# Stepwise mutation of a minibinder against GreA

The target is transcription elongation factor GreA.

Target sequence: MTVEKSYYMTQEGKDKLEEELHYLKTDRRQEVVERIKVARDFGDLSENSEYDAAKDEQAFVEQRITQVEKMIRNAVIIENDNDNPNIVSLGKSVSFVELPDGDEETYTIVGSAEADPFEGKISNDSPMATSLLGKEIGEEVTVTTPGGDIDVRITNVE

Starting minibinder: MIEKLKEMKKELKYYDKYELIKSYKKHYRIYLLFIDPKDKEVSKAFYELFKEFRKEMRKRESQ

Modelled complex:
Amino acid sequence: MTVEKSYYMTQEGKDKLEEELHYLKTDRRQEVVERIKVARDFGDLSENSEYDAAKDEQAFVEQRITQVEKMIRNAVIIENDNDNPNIVSLGKSVSFVELPDGDEETYTIVGSAEADPFEGKISNDSPMATSLLGKEIGEEVTVTTPGGDIDVRITNVE
Amino acid sequence: MIEKLKEMKKELKYYDKYELIKSYKKHYRIYLLFIDPKDKEVSKAFYELFKEFRKEMRKRESQ
Repeated sequence: MTVEKSYYMTQEGKDKLEEELHYLKTDRRQEVVERIKVARDFGDLSENSEYDAAKDEQAFVEQRITQVEKMIRNAVIIENDNDNPNIVSLGKSVSFVELPDGDEETYTIVGSAEADPFEGKISNDSPMATSLLGKEIGEEVTVTTPGGDIDVRITNVE
Repeated sequence: MIEKLKEMKKELKYYDKYELIKSYKKHYRIYLLFIDPKDKEVSKAFYELFKEFRKEMRKRESQ
């Protein structure tokens, strides 16, 4: 028996995962198989690059399906908590400035399954979120990253 | 997110020198601050992207 990780997420996040799983299984999987078949049938040097890309995509699709199924199976639904409006918590947006003179940045802290920093959503397990969770507006926090420590000040939580 | 990283990887050869460096710095910062280091799939996708950035930069310096 393998101990599986719990995946904390909102109901909206789970719904999006279920939509993604449906799309991956019904459309994406078949699309990639066809790309590989076509790439293999017409060989030259440029086809080698396209074949490699198609194989990478196939691996991603299959791994993503497995991961999404695991996340859905082990999902723990959380709702936004209204108890402590000034405390950084999962599901809230946190604004901060990198000290001493950084610009203000705002991110929503979500579960790892919902994370996409390019859309302003950071995982609760990321270095930034891990350091900011439980902290209050106005606190100066040291964020430990693989590349070193940085200091930030929390300017807003909503 | 992994799909966005794969799309970026395919587009790097069309970037000019300044766009390439700027994009590399942007993605590296995102990786350091906002990516769960325990997420091996996302980390691998970033690693492959950084590998392609470095390959493109070396290619242009040798030409």

All structures and binding changes described here are computational predictions, not measurements.

## Step 1. I35S

Variant I35S is predicted to lower affinity sharply, and the starting design remains the baseline. Binder I35, in the loop after helix 2, only grazes target P117, S126 and P127, yet with serine the binder cannot be placed reliably. Such light contacts do not explain the loss; the hydrophobic side chain may help shape the loop.

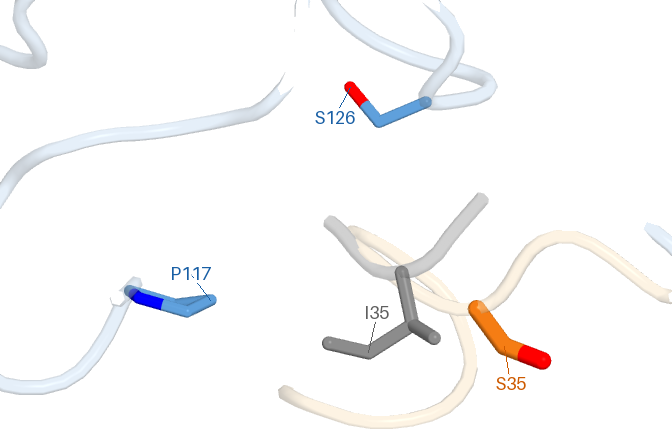
I35S overlaid on the earlier pose near target P117 and S126, with the old side chain gray, the new one orange and target residues blue. Only one of the repeated predictions is pictured each time, with dashes for its possible hydrogen bonds; the text follows the consensus of the predictions, so the two can differ.

## Step 2. E41S

By the model's reckoning, E41S binds about as well as the baseline, which stays unchanged. Neither glutamate nor serine at this helix 3 position makes a lasting contact with the target, which probably explains why removing the charge matters little.

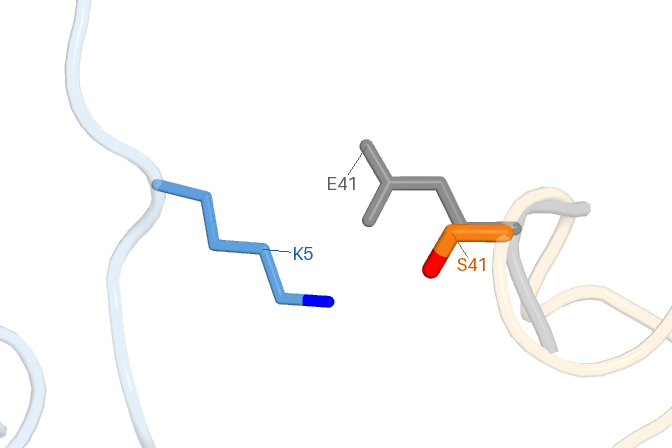
E41S near target K5, with the old binder overlaid on the new pose.

## Step 3. L33I

For predicted binding, L33I is highly detrimental, and it is discarded. Binder L33, in helix 2, rests against target M128 and I150 and forms a main-chain hydrogen bond with the backbone of M128. Isoleucine leaves the binding mode uncertain. It matches leucine in size but branches at the β-carbon, where it may crowd the helix and disturb that bond.

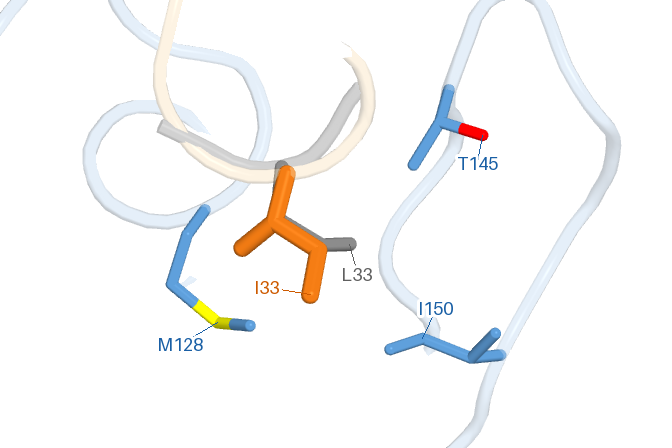
L33I overlaid on the earlier pose, with target M128, T145 and I150.

## Step 4. L33V

According to the prediction, L33V makes the binder much worse at holding the target, and L33 stays. The leucine contacts with target M128 and I150 again give way to an ill-defined complex. Valine is also β-branched, so the two results suggest that this site depends on leucine's shape as well as its hydrophobicity.

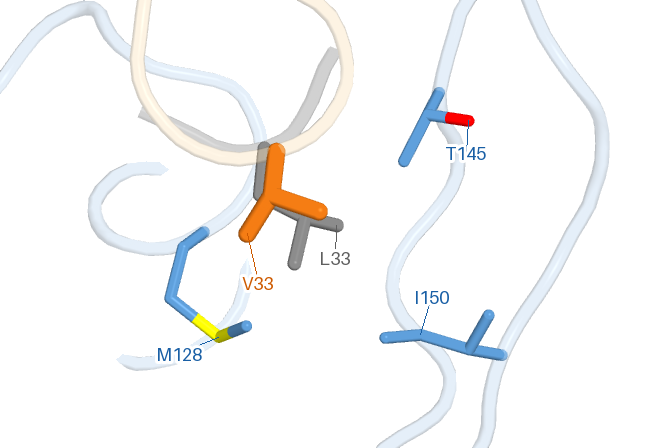
L33V overlaid on the earlier pose, with target M128, T145 and I150.

## Step 5. K51V/K55H

The K51V/K55H variant has stronger predicted binding than the baseline and replaces it. Neither helix 3 lysine engages the target consistently, whereas V51 lies against target E50 and H55 makes a backbone hydrogen bond to target S49.

The pose also shifts: binder K4 now meets target F118, and binder Y31 both contacts and hydrogen-bonds to target E57. Replacing long, flexible lysines may let helix 3 settle against the target, but the gain cannot be assigned to either mutation alone.

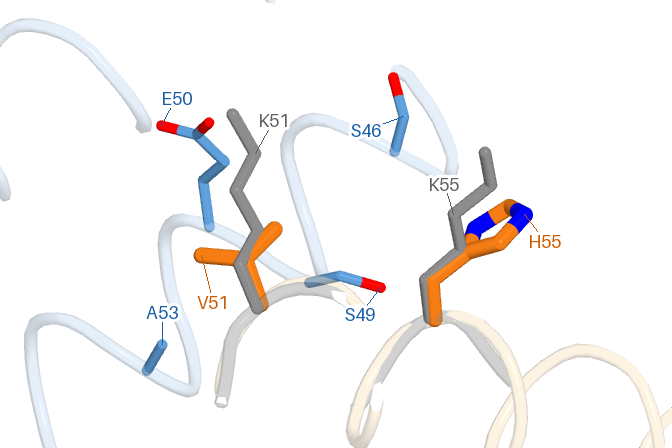
K51V/K55H near target S46, S49, E50 and A53, with the old binder overlaid on the new pose.

## Step 6. F34L

Variant F34L is predicted to roughly preserve affinity and is not adopted. Binder F34, in helix 2, sits among target F96, Y107, P117, I122 and M128, and leucine keeps all of these except F96. Binder I35 also loses its contact with target P117, and binder R58 its hydrogen bond to the backbone of target N48. An aliphatic side chain appears sufficient for this hydrophobic patch.

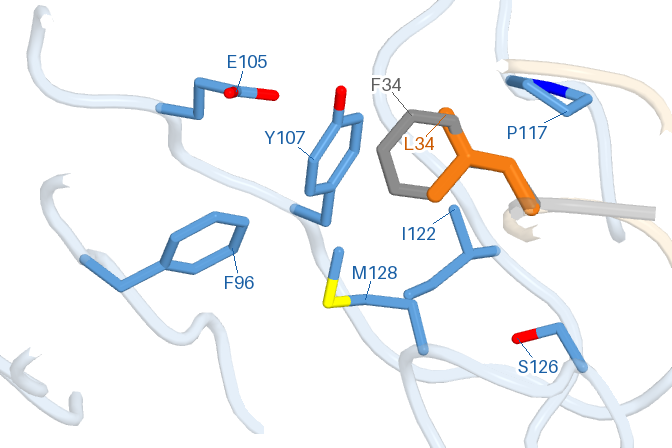
F34L with target F96, E105, Y107, P117, I122, S126 and M128.

## Step 7. Y31W

The model rates Y31W a weaker binder than the baseline, so tyrosine stays. Binder Y31, in helix 2, hydrogen-bonds to target R28 and E57 and leans on E57, while tryptophan finds no stable partner. Binder P37 and Y47 also lose their respective contacts with target E20 and R35, and binder K40 loses its salt bridge to target D27. The larger ring, lacking a hydroxyl, probably fits this polar site poorly.

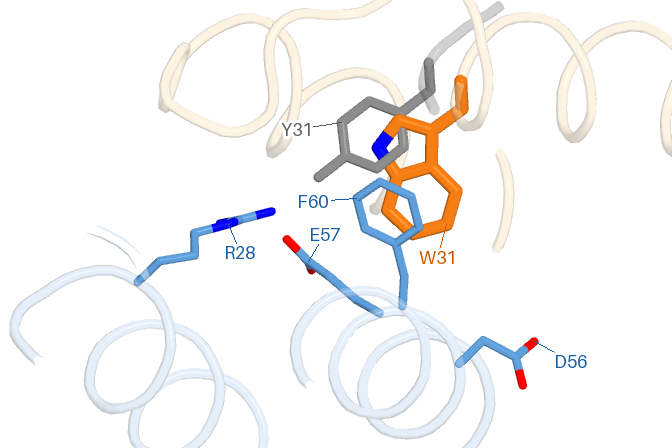
Y31W with target R28, D56, E57 and F60.

## Step 8. R58E

For modelled binding, R58E is severely detrimental, and the baseline stands. Binder R58, in helix 3, forms a salt bridge with target D52, lies along target N48 and hydrogen-bonds to its backbone. With glutamate, no dependable complex emerges. The charge reversal likely turns attraction to D52 into repulsion, and it removes the side chain's hydrogen-bond donors.

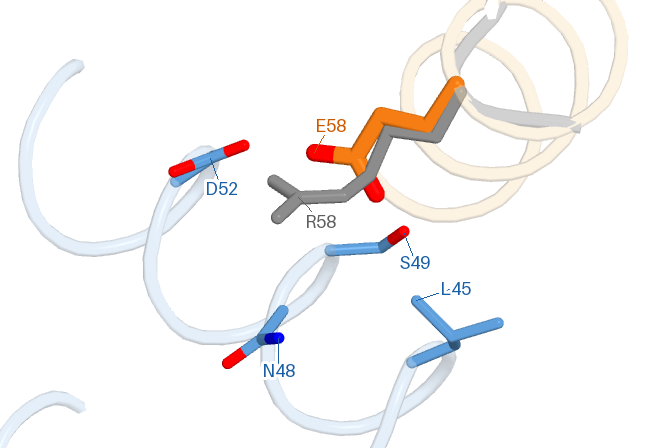
R58E overlaid on the earlier pose, with target L45, N48, S49 and D52.

## Step 9. L32A

According to the prediction, L32A makes the binder far better at holding the target, and it joins the baseline. Alanine at this helix 2 position touches target F60 and P146, just as leucine does. Elsewhere, binder Y31 gains contact with target F60 and binder V51 with target A53, while binder R58 loses its hydrogen bond to the target N48 backbone. The small, helix-favoring residue plausibly lets helices 2 and 3 sit closer to the target.

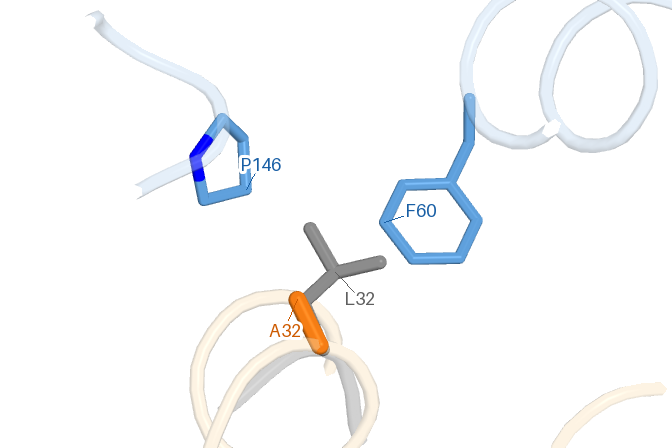
L32A with target F60 and P146.

## Step 10. R29T/A32V

Computed binding of R29T/A32V is far weaker than that of the baseline, and neither mutation is kept. In helix 2, binder R29 forms a salt bridge with target E105, and A32 fits against target F60 and P146. The variant has no well-defined placement. Threonine cannot supply the salt bridge, valine may crowd a close contact, and both are poorer helix formers, but their effects are not separated.

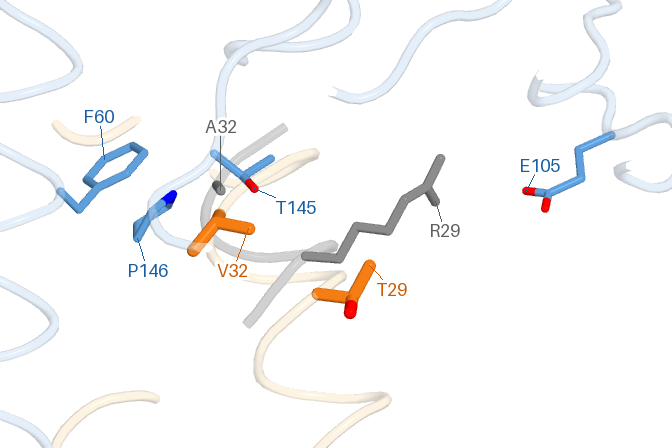
R29T/A32V with target F60, E105, T145 and P146.

## Step 11. I35A/D36F

Variant I35A/D36F is predicted to be strongly affinity-lowering and is dropped. Binder I35 skims target P117, S126 and P127. Its loop neighbor D36 hydrogen-bonds to target S112 and touches target D125 despite their like charges. The variant removes that charge pairing but cannot be positioned with confidence. The lost hydrogen bond, the bulky phenylalanine or the shorter side chain at position 35 could each be responsible.

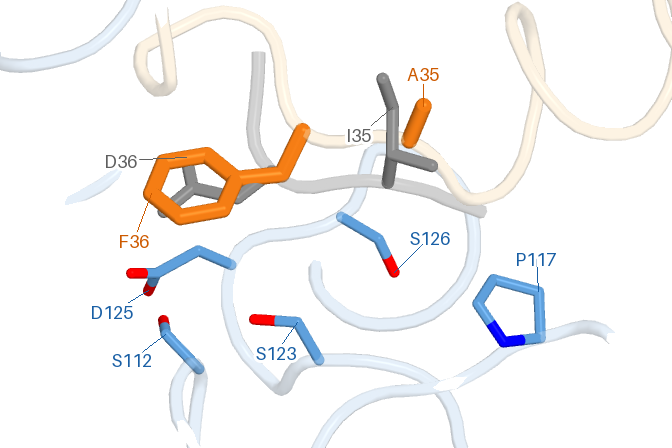
I35A/D36F with target S112, P117, S123, D125 and S126.

## Step 12. I35V

By the model's reckoning, I35V is about as good a binder as the baseline, which retains isoleucine. Valine makes the same glancing contacts with target P117, S126 and P127. Set beside the serine result, this suggests that the loop needs some hydrophobic bulk here but can spare a carbon.

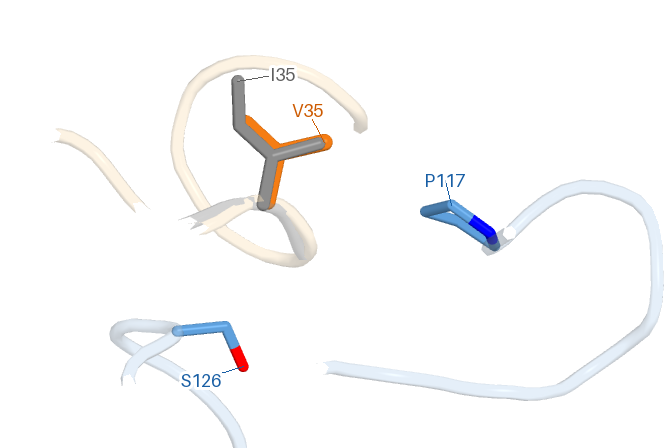
I35V with target P117 and S126.

## Step 13. S43N

For predicted binding, S43N is essentially neutral, and it is not carried forward. Binder S43, in helix 3, has no persistent target partner. Asparagine reaches target R35 with a hydrogen bond, while binder K40 loses contact with target Y23. The changes may offset each other, or the new bond may offer little over bonding to water.

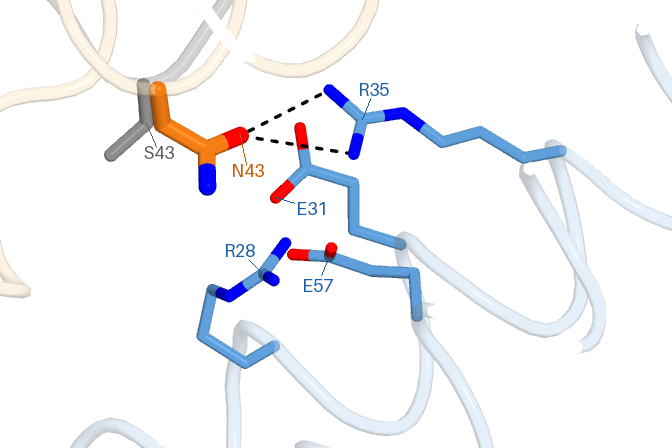
S43N with target R28, E31, R35 and E57.

## Step 14. F34L

According to the prediction, F34L now makes the binder better at holding the target, and it enters the baseline. Both side chains contact target Y107, P117, I122 and M128, so the contacts alone do not explain the gain.

The baseline differs from that of step 6 by L32A, and its F34 no longer reaches target F96. Leucine therefore gives up no partner this time, and it may fit the adjusted interface more easily than a rigid ring.

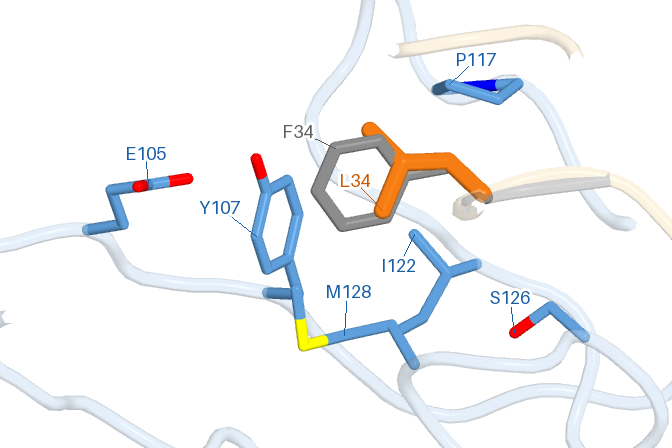
F34L with target E105, Y107, P117, I122, S126 and M128.

## Step 15. A32V/R54S

Modelled binding of A32V/R54S is far weaker than that of the baseline, and the pair is rejected. Binder V32 keeps alanine's contacts with target F60 and P146. In helix 3, binder R54 lies against target S49 and D52 and forms a salt bridge with target D56, whereas serine retains only S49.

Binder Y28 also loses target F60, and new interactions of binder R29 with target E98 and binder L33 with target V143 do not compensate. The missing salt bridge and crowding by valine are both plausible causes. A32V is shared with step 10 but is never tested alone.

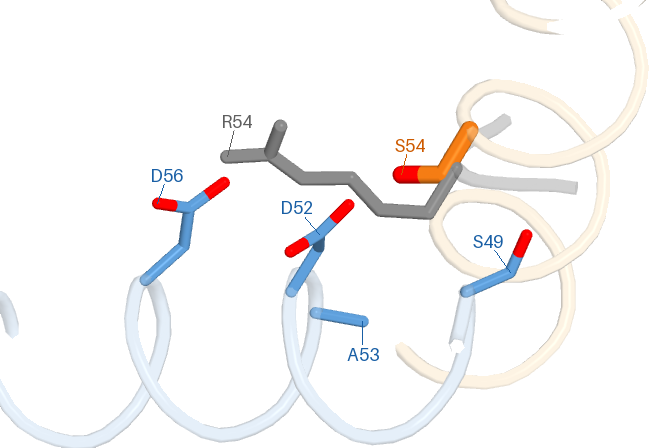
R54S with target S49, D52, A53 and D56.

## Step 16. V51A

Variant V51A is predicted to reduce affinity greatly, so valine stays. Binder V51 covers target S49, E50 and A53, but alanine reaches only A53. Binder K4 loses contact with target F118, and binder Y24 and Y31 lose hydrogen bonds to target D56 and R28, respectively.

Binder R29, L33 and I35 gain interactions with target E98, I150 and P117, in that order, without making up the loss. Valine's bulk appears to brace helix 3 in a way that supports distant contacts.

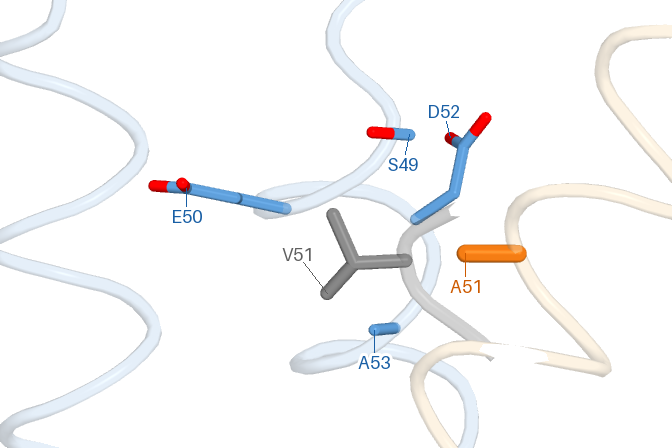
V51A with target S49, E50, D52 and A53.

## Step 17. M1W

The model rates M1W a much weaker binder than the baseline, and methionine is retained. At the binder's N-terminus, M1 lies over target loop residues D116, P117 and F118. Tryptophan yields no convincing bound arrangement, perhaps because its rigid ring cannot follow the loop's contour as flexible methionine can.

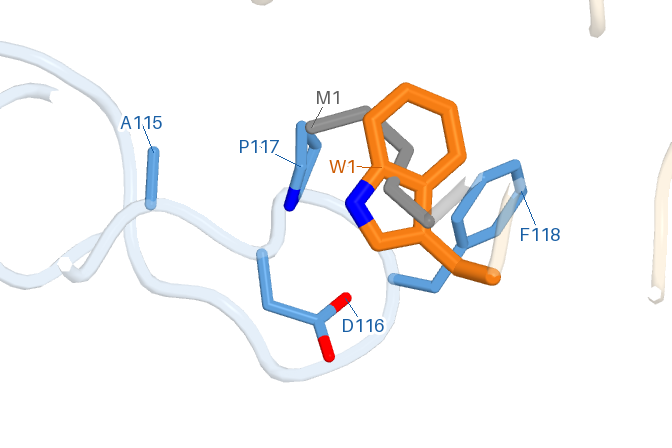
M1W with target A115, D116, P117 and F118.

## Final design and target preferences

The best design is L32A/F34L/K51V/K55H, which is predicted to bind far better than the start and has a confidently modelled interface.

Final sequence: MIEKLKEMKKELKYYDKYELIKSYKKHYRIYALLIDPKDKEVSKAFYELFVEFRHEMRKRESQ

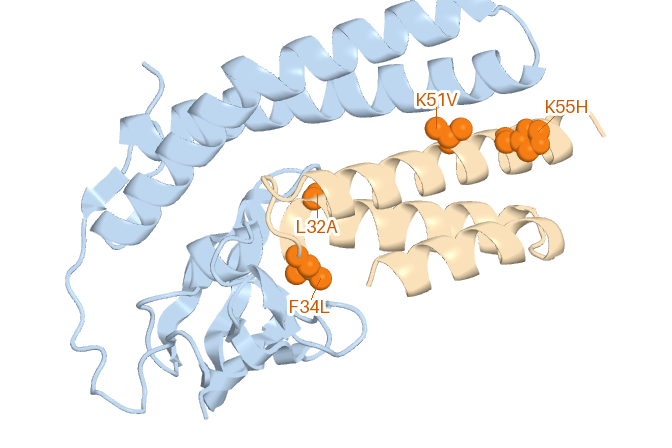
The final complex, with the target pale blue, the binder pale orange and the side chains that differ from the start as orange spheres.

The predictions favor a closely fitted helix 2, with a small alanine at binder position 32 against target F60 and P146, and leucine at 33 against target M128. With A32 in place, leucine is also preferred at 34, in the patch formed by target Y107, P117, I122 and M128. Tyrosine at 31 supplies hydrogen bonds to target R28 and E57, and loop position 35 accepts isoleucine or valine. Binder M1, K4, L5, H27 and I30 surround target F118, though only M1 is tested.

Along helix 3, the predictions favor valine over alanine at 51 and arginine over glutamate at 58, opposite target D52. Binder R54 and R29 pair with target D56 and E105, although neither is mutated alone. H55 makes no steady contact in the final complex, so its contribution is uncertain.

The changes to avoid, on these predictions, are β-branching at binder position 33, tryptophan at 1 or 31, serine at 35, a negative charge at 58, trimming V51 and restoring bulk at 32.